The target was an acylphosphatase.

Target sequence: MSSVVVQKKIHVTGVVQGVGYRYFAYKNAHKFKIKGYARNMLDGSVLVVAQGEKAPVSNYISLLREGPVAASIDSVEIEDCPVEEYDRFSTY

Starting minibinder: HRELRRRIRRRMERDVREFREDVEDDGDEEEVDEFEEMHEATLEELEEEGYFALFEGRPGEFSDEDIEILFLAAVDLVPF

Here is the predicted structure of the unmutated complex.
Amino acid sequence: MSSVVVQKKIHVTGVVQGVGYRYFAYKNAHKFKIKGYARNMLDGSVLVVAQGEKAPVSNYISLLREGPVAASIDSVEIEDCPVEEYDRFSTY
Amino acid sequence: HRELRRRIRRRMERDVREFREDVEDDGDEEEVDEFEEMHEATLEELEEEGYFALFEGRPGEFSDEDIEILFLAAVDLVPF
Repeated sequence: MSSVVVQKKIHVTGVVQGVGYRYFAYKNAHKFKIKGYARNMLDGSVLVVAQGEKAPVSNYISLLREGPVAASIDSVEIEDCPVEEYDRFSTY
Repeated sequence: HRELRRRIRRRMERDVREFREDVEDDGDEEEVDEFEEMHEATLEELEEEGYFALFEGRPGEFSDEDIEILFLAAVDLVPF
């Protein structure tokens, strides 16, 4: 049984602000029933926190590695983190 | 300016349709309403700040990819 809920912290660097990355993350979160958030960081990166079932989260991350057409992605770094309480996906 | 606004609105409407399909099974109509409101706010911001006039003054034609890039940049202007 692999319906366990996981939470990942995804750090995306490159030309990823001002290109619709948070919009992309929000829109696609609903496809995979992902909760959490996407945040523009002061250093120009985007932080995505994704909570959901293990396989859907993995598929969601694969989509985040592509990003929207306007983005130029340099790195995507993923950390496991403790499951928190999220009831929606937000942007900051 | 009229054609650029129309093309961006058409692009937004495509995403709203896809989003509505994605949330249909979950019954999250409030999230669909919020998504639509964000798009309307984005268009209003583009109009109020004169962004359409800046793009309309450029020589040449806008491709579908150019519209996509402008749309994606515009949705980053409005928090939601």

All structures here were modeled, and every binding outcome is a prediction drawn from them rather than a measurement.

The first candidate changed the binder's Glu34 to His and Ala73 to Pro. Glu34 had formed a salt bridge with the target's Arg88, while Ala73 grazed target Gly18. The pair was expected to hurt badly, and no reliable complex emerged. Proline cannot donate a backbone hydrogen bond, so it may have disrupted the fourth helix.

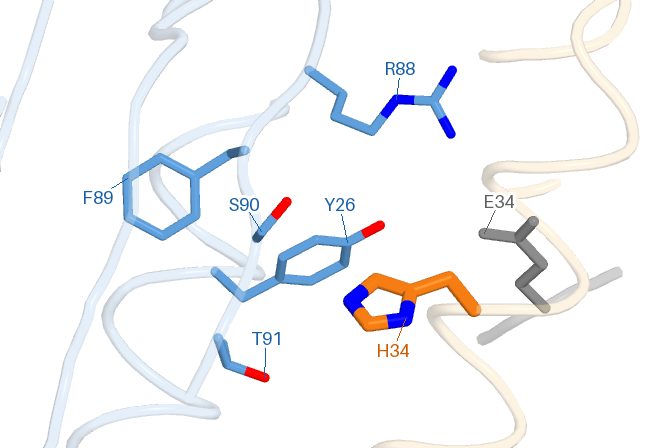
Glu34 to His near target Arg88, with the old side chain in gray, the new one in orange and target residues in blue. Throughout, dashed lines are the polar contacts of just the one model drawn; the description keeps to bonds found in a majority of the models.

Next came Phe19 to Arg, His39 to Lys, Ala73 to Asn and Phe80 to Trp. Phe19 had rested against target Tyr26, Lys27 and His30, His39 hydrogen-bonded to Tyr23, Ala73 skimmed Gly18, and Phe80 touched Tyr23, Tyr26 and Thr91. The set was predicted to be severely damaging, with no dependable binding position. Added positive charge near target Lys27 was one plausible cause.

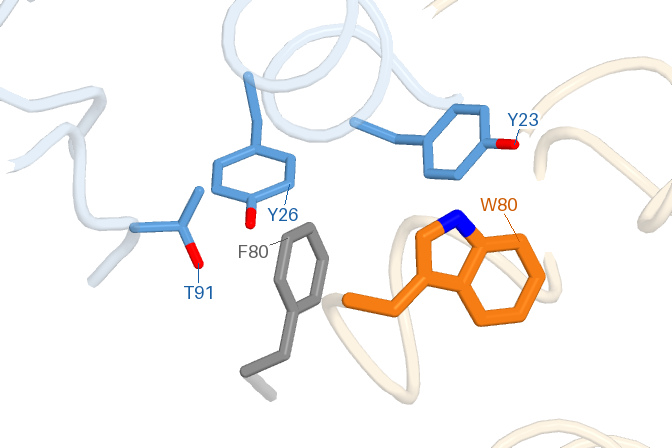
Phe80 to Trp, overlaid on the starting pose, with target Tyr23, Tyr26 and Thr91.

Phe80 to Trp was then paired with Asp76 to Thr. Asp76 had hydrogen-bonded to the target backbone at Gly18, Val19 and Gly20 and formed a salt bridge with Arg22. This was expected to hurt. Trp80 still lay against both tyrosines, but Thr76 only leaned on Gly18. A neutral side chain probably could not replace a carboxylate held by backbone NH groups and an arginine.

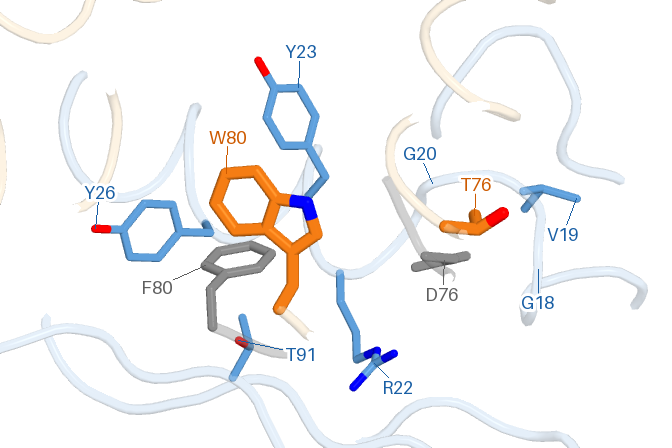
Asp76 to Thr and Phe80 to Trp, with target Gly18, Val19, Gly20, Arg22, Tyr23 and Tyr26.

Another candidate combined Asp15 to Asn, Phe19 to Leu, Phe71 to Asn and Phe80 to Asn. Asp15 had a hydrogen bond to target Tyr23 and a salt bridge to Lys27, and the phenylalanines lay against Tyr23, Tyr26 and their neighbors. The mutations were predicted to be highly damaging, and the binder's placement became uncertain. Removing so much aromatic surface along with a charge likely left too little to hold it.

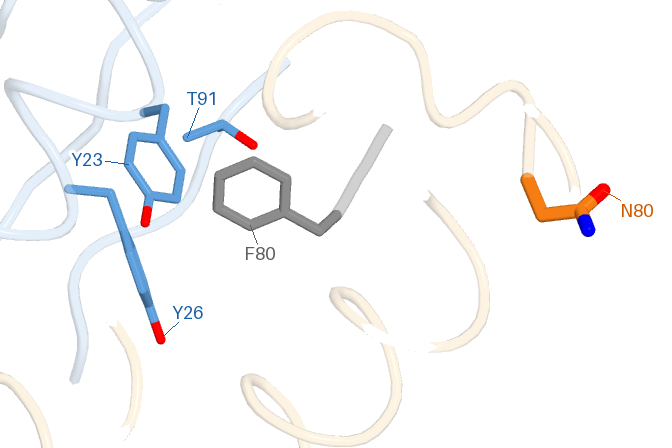
Phe80 to Asn, overlaid on the starting pose, beside target Tyr23, Tyr26 and Thr91.

In the fourth helix, Leu72 to Asp accompanied Val75 to Asn. Leu72 had covered target Gly20 and Pro68, with a backbone hydrogen bond to Gly20, and Val75 touched Tyr23. The swap was expected to hurt. Asp72 kept that bond and added one to the backbone of Val69, and Asn75 still met Tyr23. Leucine's packing was gone, however, suggesting that this patch preferred nonpolar cover.

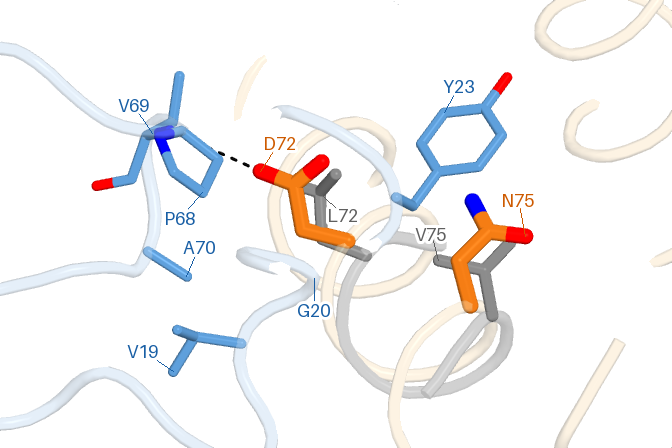
Leu72 to Asp and Val75 to Asn, with target Gly20, Tyr23, Pro68 and Val69.

Phe19 to Ile, Glu31 to Ala, Glu68 to Asp and Asp76 to Phe followed. Besides the Phe19 and Asp76 contacts, these involved Glu31's bonds to target Tyr26, His30 and Arg88, and Glu68's contact with Val69. Heavy damage was predicted, with no trustworthy complex. A phenyl ring seemed ill suited to the polar site around Asp76, though any of the mutations could have contributed.

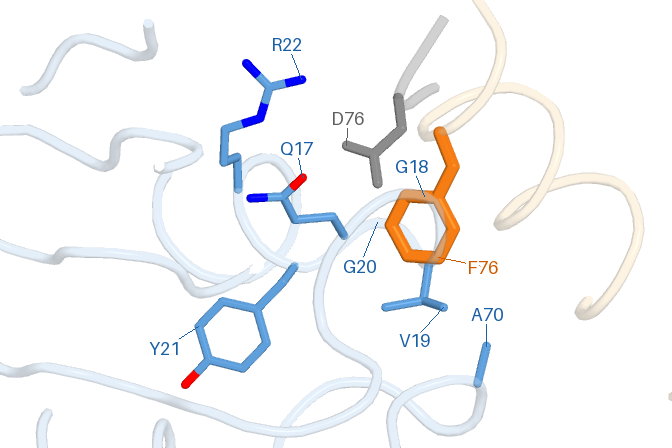
Asp76 to Phe, overlaid on the starting pose, near target Gly18, Val19, Gly20 and Arg22.

Asp15 to Asn returned alongside Phe19 to Glu, altering first-helix residues that both touched target Lys27. They were expected to hurt greatly, and the model found no convincing arrangement. Moving the negative charge one turn along the helix apparently could not make up for the original salt bridge and ring.

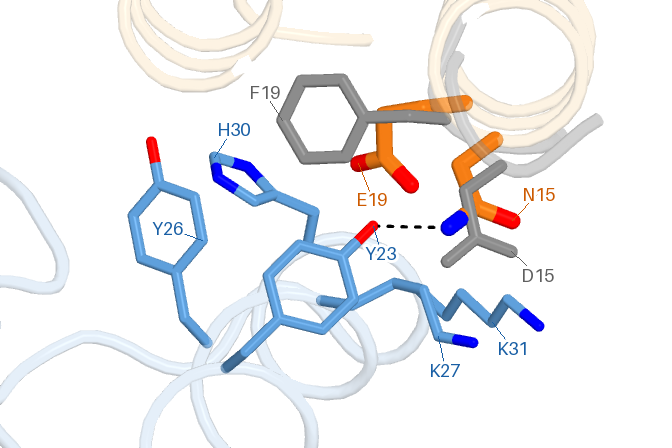
Phe19 to Glu and Asp15 to Asn, with target Tyr23, Tyr26, Lys27 and His30.

The next candidate carried Glu34 to Thr, at the salt bridge with target Arg88, and Glu65 to Arg, where the binder brushed Val69. These were predicted to be tolerated, with little change either way, and the starting design remained the current lead. Thr34 made no lasting contact and Arg65 stayed peripheral, so the Arg88 bridge looked dispensable.

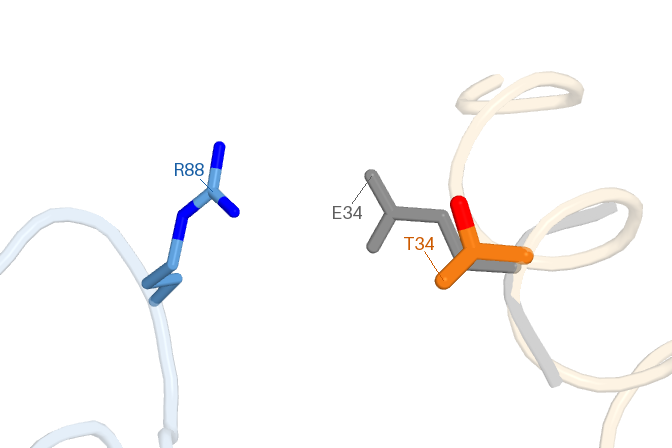
Glu34 to Thr beside target Arg88.

Glu3 to Ser and Pro79 to Gly changed residues that had no consistent contact with the target. The pair was expected to help, and it became the current lead. Gly79 lightly touched target Arg22 and Thr91, while Leu72 lost its Gly20 hydrogen bond and Pro68 contact. The contacts did not explain the gain, although glycine may have let the tail settle more easily.

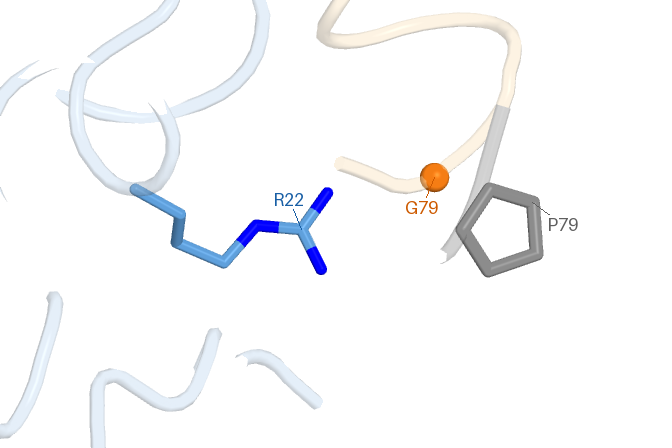
Pro79 to Gly near target Arg22.

On that background came Ile8 to Met, away from the interface, and Leu72 to Asn, where leucine now lay against target Gly20 and Tyr23. This was predicted to be damaging. Met8 made no steady contact, and Asn72 had a backbone hydrogen bond to Gly20 but lacked leucine's packing. As with aspartate, a polar group seemed a poor substitute here.

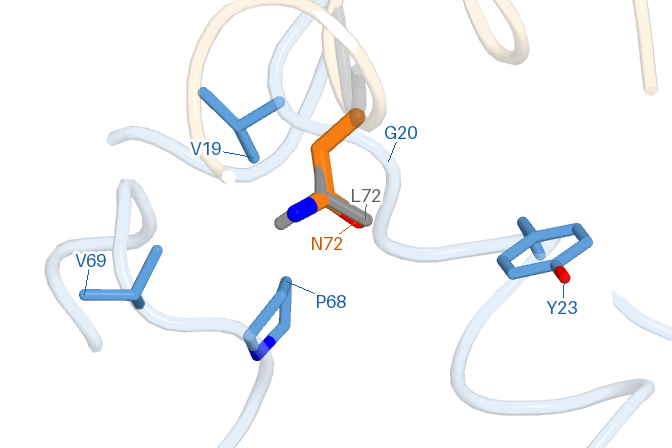
Leu72 to Asn, with target Gly20, Tyr23 and Pro68.

Phe19 to Tyr, Asp22 to Ile, Glu68 to Ile and Val75 to Leu were tried together. The old residues had touched target Tyr26 and His30, Lys31, Val69, and Tyr23, respectively. The combination was expected to hurt substantially. Tyr19 shifted from Tyr26 to Lys27, Ile22 added His30, Ile68 scarcely reached Val69, and Leu75 stayed on Tyr23. Binder Asp15 also lost its packing, so the larger side chains may have disturbed the fit.

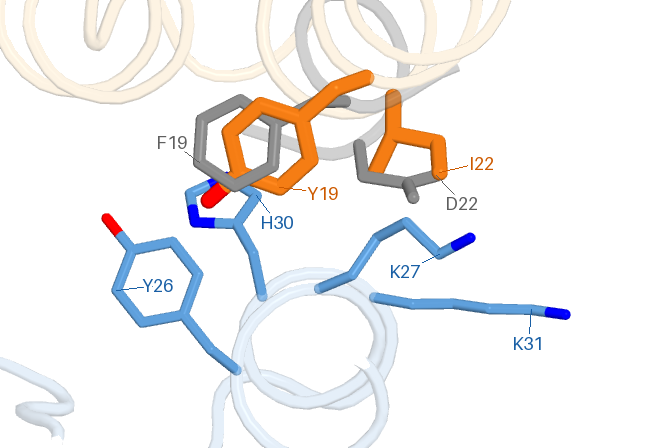
Phe19 to Tyr and Asp22 to Ile, with target Tyr26, Lys27, His30 and Lys31.

Asp15 to Glu was then joined by Ile69 to Ala. Asp15 had bonded to target Tyr23 and Lys27, and Ile69 rested on Ala70. The prediction was strongly damaging. Glu15 preserved aspartate's interactions, whereas Ala69 lost touch with the target, making the shortened side chain the likelier cause.

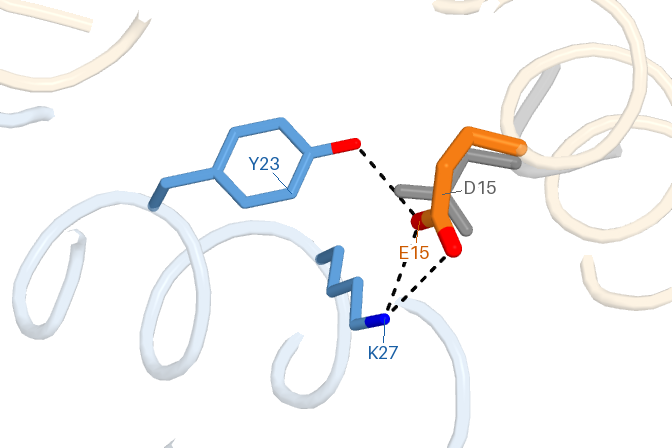
Asp15 to Glu with target Tyr23 and Lys27.

Asp15 to Glu appeared again with Asp26 to Leu, Glu31 to Leu and Glu65 to Arg. In the current lead, Asp26 had no stable contact, Glu31 hydrogen-bonded to target Tyr26 and His30, and Glu65 touched Val69. This set was predicted to be advantageous and was carried forward. Glu15 kept its bonds, Leu26 settled against target Lys33, Leu31 lay on His30, and Arg65 grazed Val69. Nonpolar contact with a lysine's carbon chain and a histidine ring may have outweighed the lost hydrogen bonds, though no mutation was isolated.

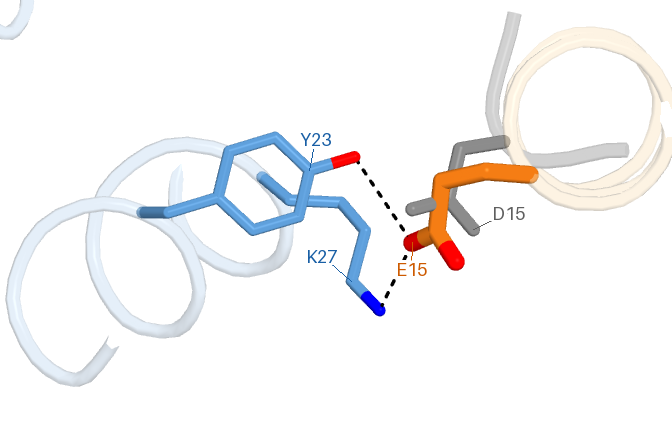
Asp15 to Glu, shown against target Tyr23 and Lys27.

The following candidate made Asp25 to Ala, Leu26 to Gln, Phe71 to Trp and Asp76 to Asn. The first two residues had been next to target Lys33, Phe71 touched Tyr23, and Asp76 bonded to Gly20 and Arg22. Together they were expected to hurt considerably. Ala25 lost contact, Gln26 added a hydrogen bond to the His30 backbone, and Trp71 hardly met Tyr23. Asn76 bonded to Gly18 but lacked the Arg22 salt bridge, again suggesting that the charge mattered.

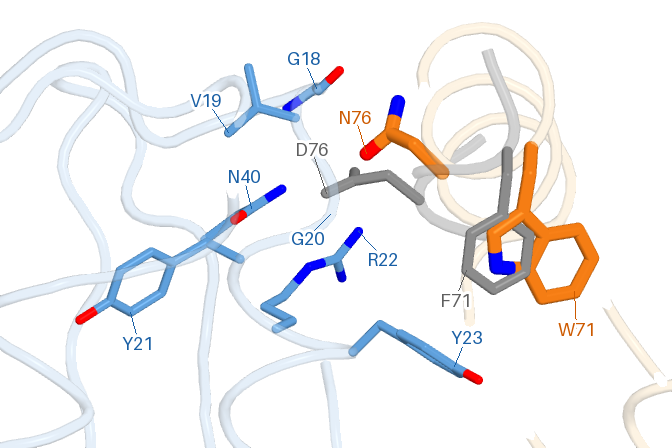
Asp76 to Asn and Phe71 to Trp, with target Gly18, Gly20, Arg22 and Tyr23.

Phe35 to Trp and Phe71 to Leu altered two rings touching target Tyr23, with Phe35 also reaching Tyr26 and Lys27. They were expected to help, and this became the current lead. Trp35 kept the same partners, Leu71 only skimmed Tyr23, and binder Met38 gained contact with that tyrosine. The broader indole may have filled the surface better, while leucine may have made room nearby.

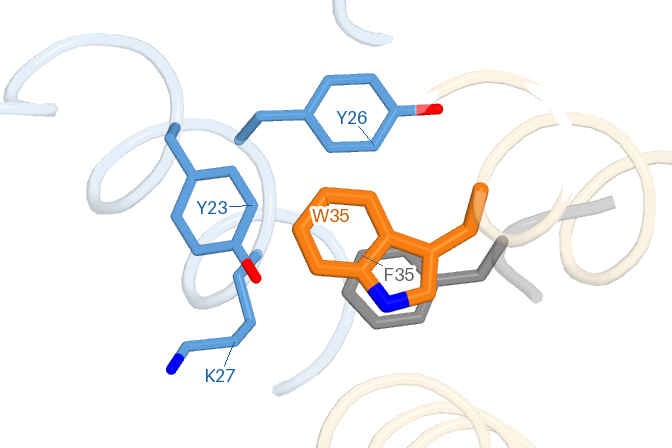
Phe35 to Trp with target Tyr23, Tyr26 and Lys27.

Glu15 to Asp and Arg65 to Lys came next, at residues that had bonded to target Tyr23 and Lys27 and touched Val69, respectively. Both conserved charge, and the pair was predicted to be very damaging. Their direct contacts survived, leaving the loss largely unexplained. Elsewhere, binder Arg11 approached the like-charged Lys27 and the tail let go of Thr91, perhaps reflecting a shifted fit.

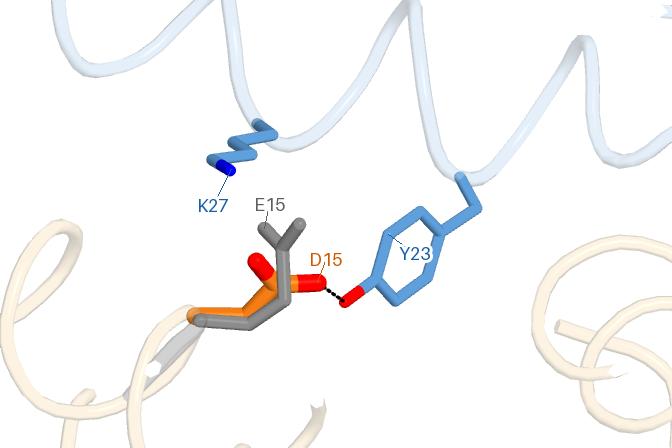
Glu15 to Asp with target Tyr23 and Lys27.

Glu15 to Asp was also combined with Phe19 to Trp, Trp35 to Ser and Leu72 to Asn. Phe19 had lain against target Lys27 and His30, Trp35 against Tyr23, Tyr26 and Lys27, and Leu72 against Gly20, Tyr23 and Pro68. This was expected to hurt severely, and no credible complex formed. Small polar residues at 35 and 72 probably stripped away central packing.

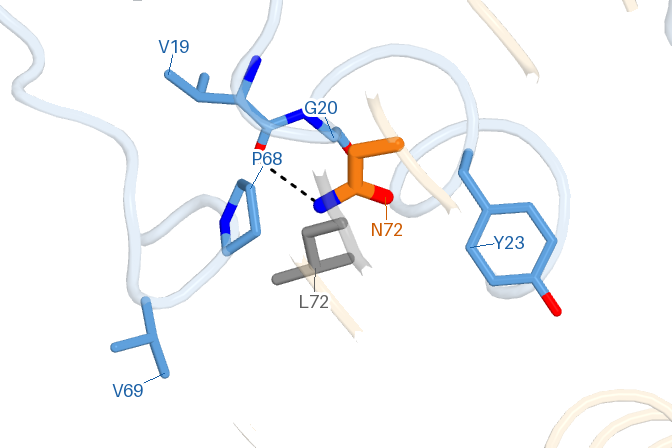
Leu72 to Asn near target Gly20, Tyr23, Pro68 and Val69.

Another set comprised Leu26 to Ile, Arg65 to Tyr, Ile69 to Thr and Leu71 to Phe. Leu26 had touched target Lys33, Arg65 met Val69, Ile69 covered Val69 and Ala70, and Leu71 brushed Tyr23. The result was predicted to be sharply damaging. Ile26 and Tyr65 kept their partners, but Thr69 lost contact, as alanine had. Phe71 pressed on Tyr23 while binder Met38 and Leu72 left it, hinting at crowding.

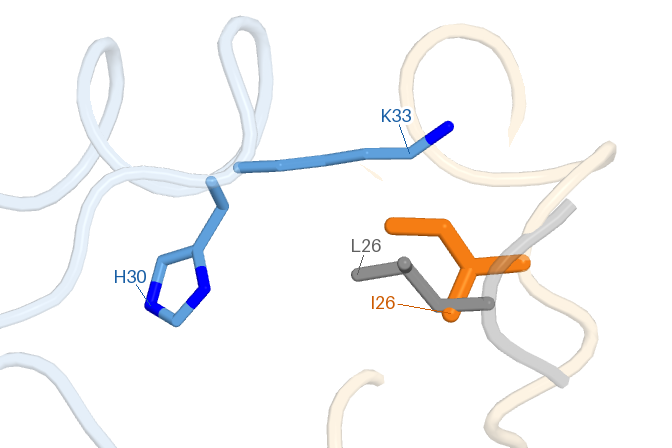
Leu26 to Ile with target His30 and Lys33.

The best design was therefore the candidate that added Phe35 to Trp and Phe71 to Leu. It also carried Glu3 to Ser, Asp15 to Glu, Asp26 to Leu, Glu31 to Leu, Glu65 to Arg and Pro79 to Gly. It was predicted to bind far better than the start, with a confidently modeled interface.

Final minibinder: HRSLRRRIRRRMEREVREFREDVEDLGDEELVDEWEEMHEATLEELEEEGYFALFEGRPGEFSDRDIEILLLAAVDLVGF

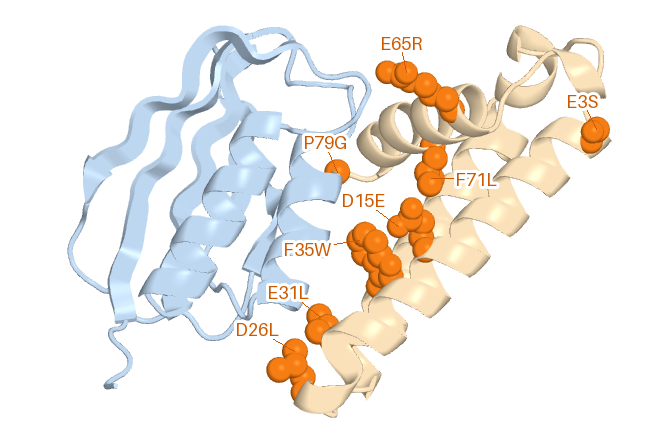
The final complex, with the target in pale blue, the binder in pale orange and side chains that differ from the start as orange spheres.

Because mutations always came in groups, preferences at single positions remained inferences. The predictions favored nonpolar cover over the target's helix at Tyr23, Tyr26, Lys27 and His30, supplied by binder Phe19, Leu31, Trp35, Met38, Val75 and Phe80, with Leu26 reaching Lys33. They also favored Leu72 and Ile69 against the target loops bearing Gly20, Pro68, Val69 and Ala70. The preferred polar anchors were Glu15, bonded to target Tyr23 and Lys27, and Asp76, paired with Arg22 beside Gly18, while His39 supplied another hydrogen bond to Tyr23. A flexible Gly79 appeared to suit the tail near Thr91, and a salt bridge to Arg88 seemed optional. The predictions argued against replacing Phe19, neutralizing position 15 or 76, shrinking Ile69, making position 35 or 72 polar, or putting proline into the fourth helix.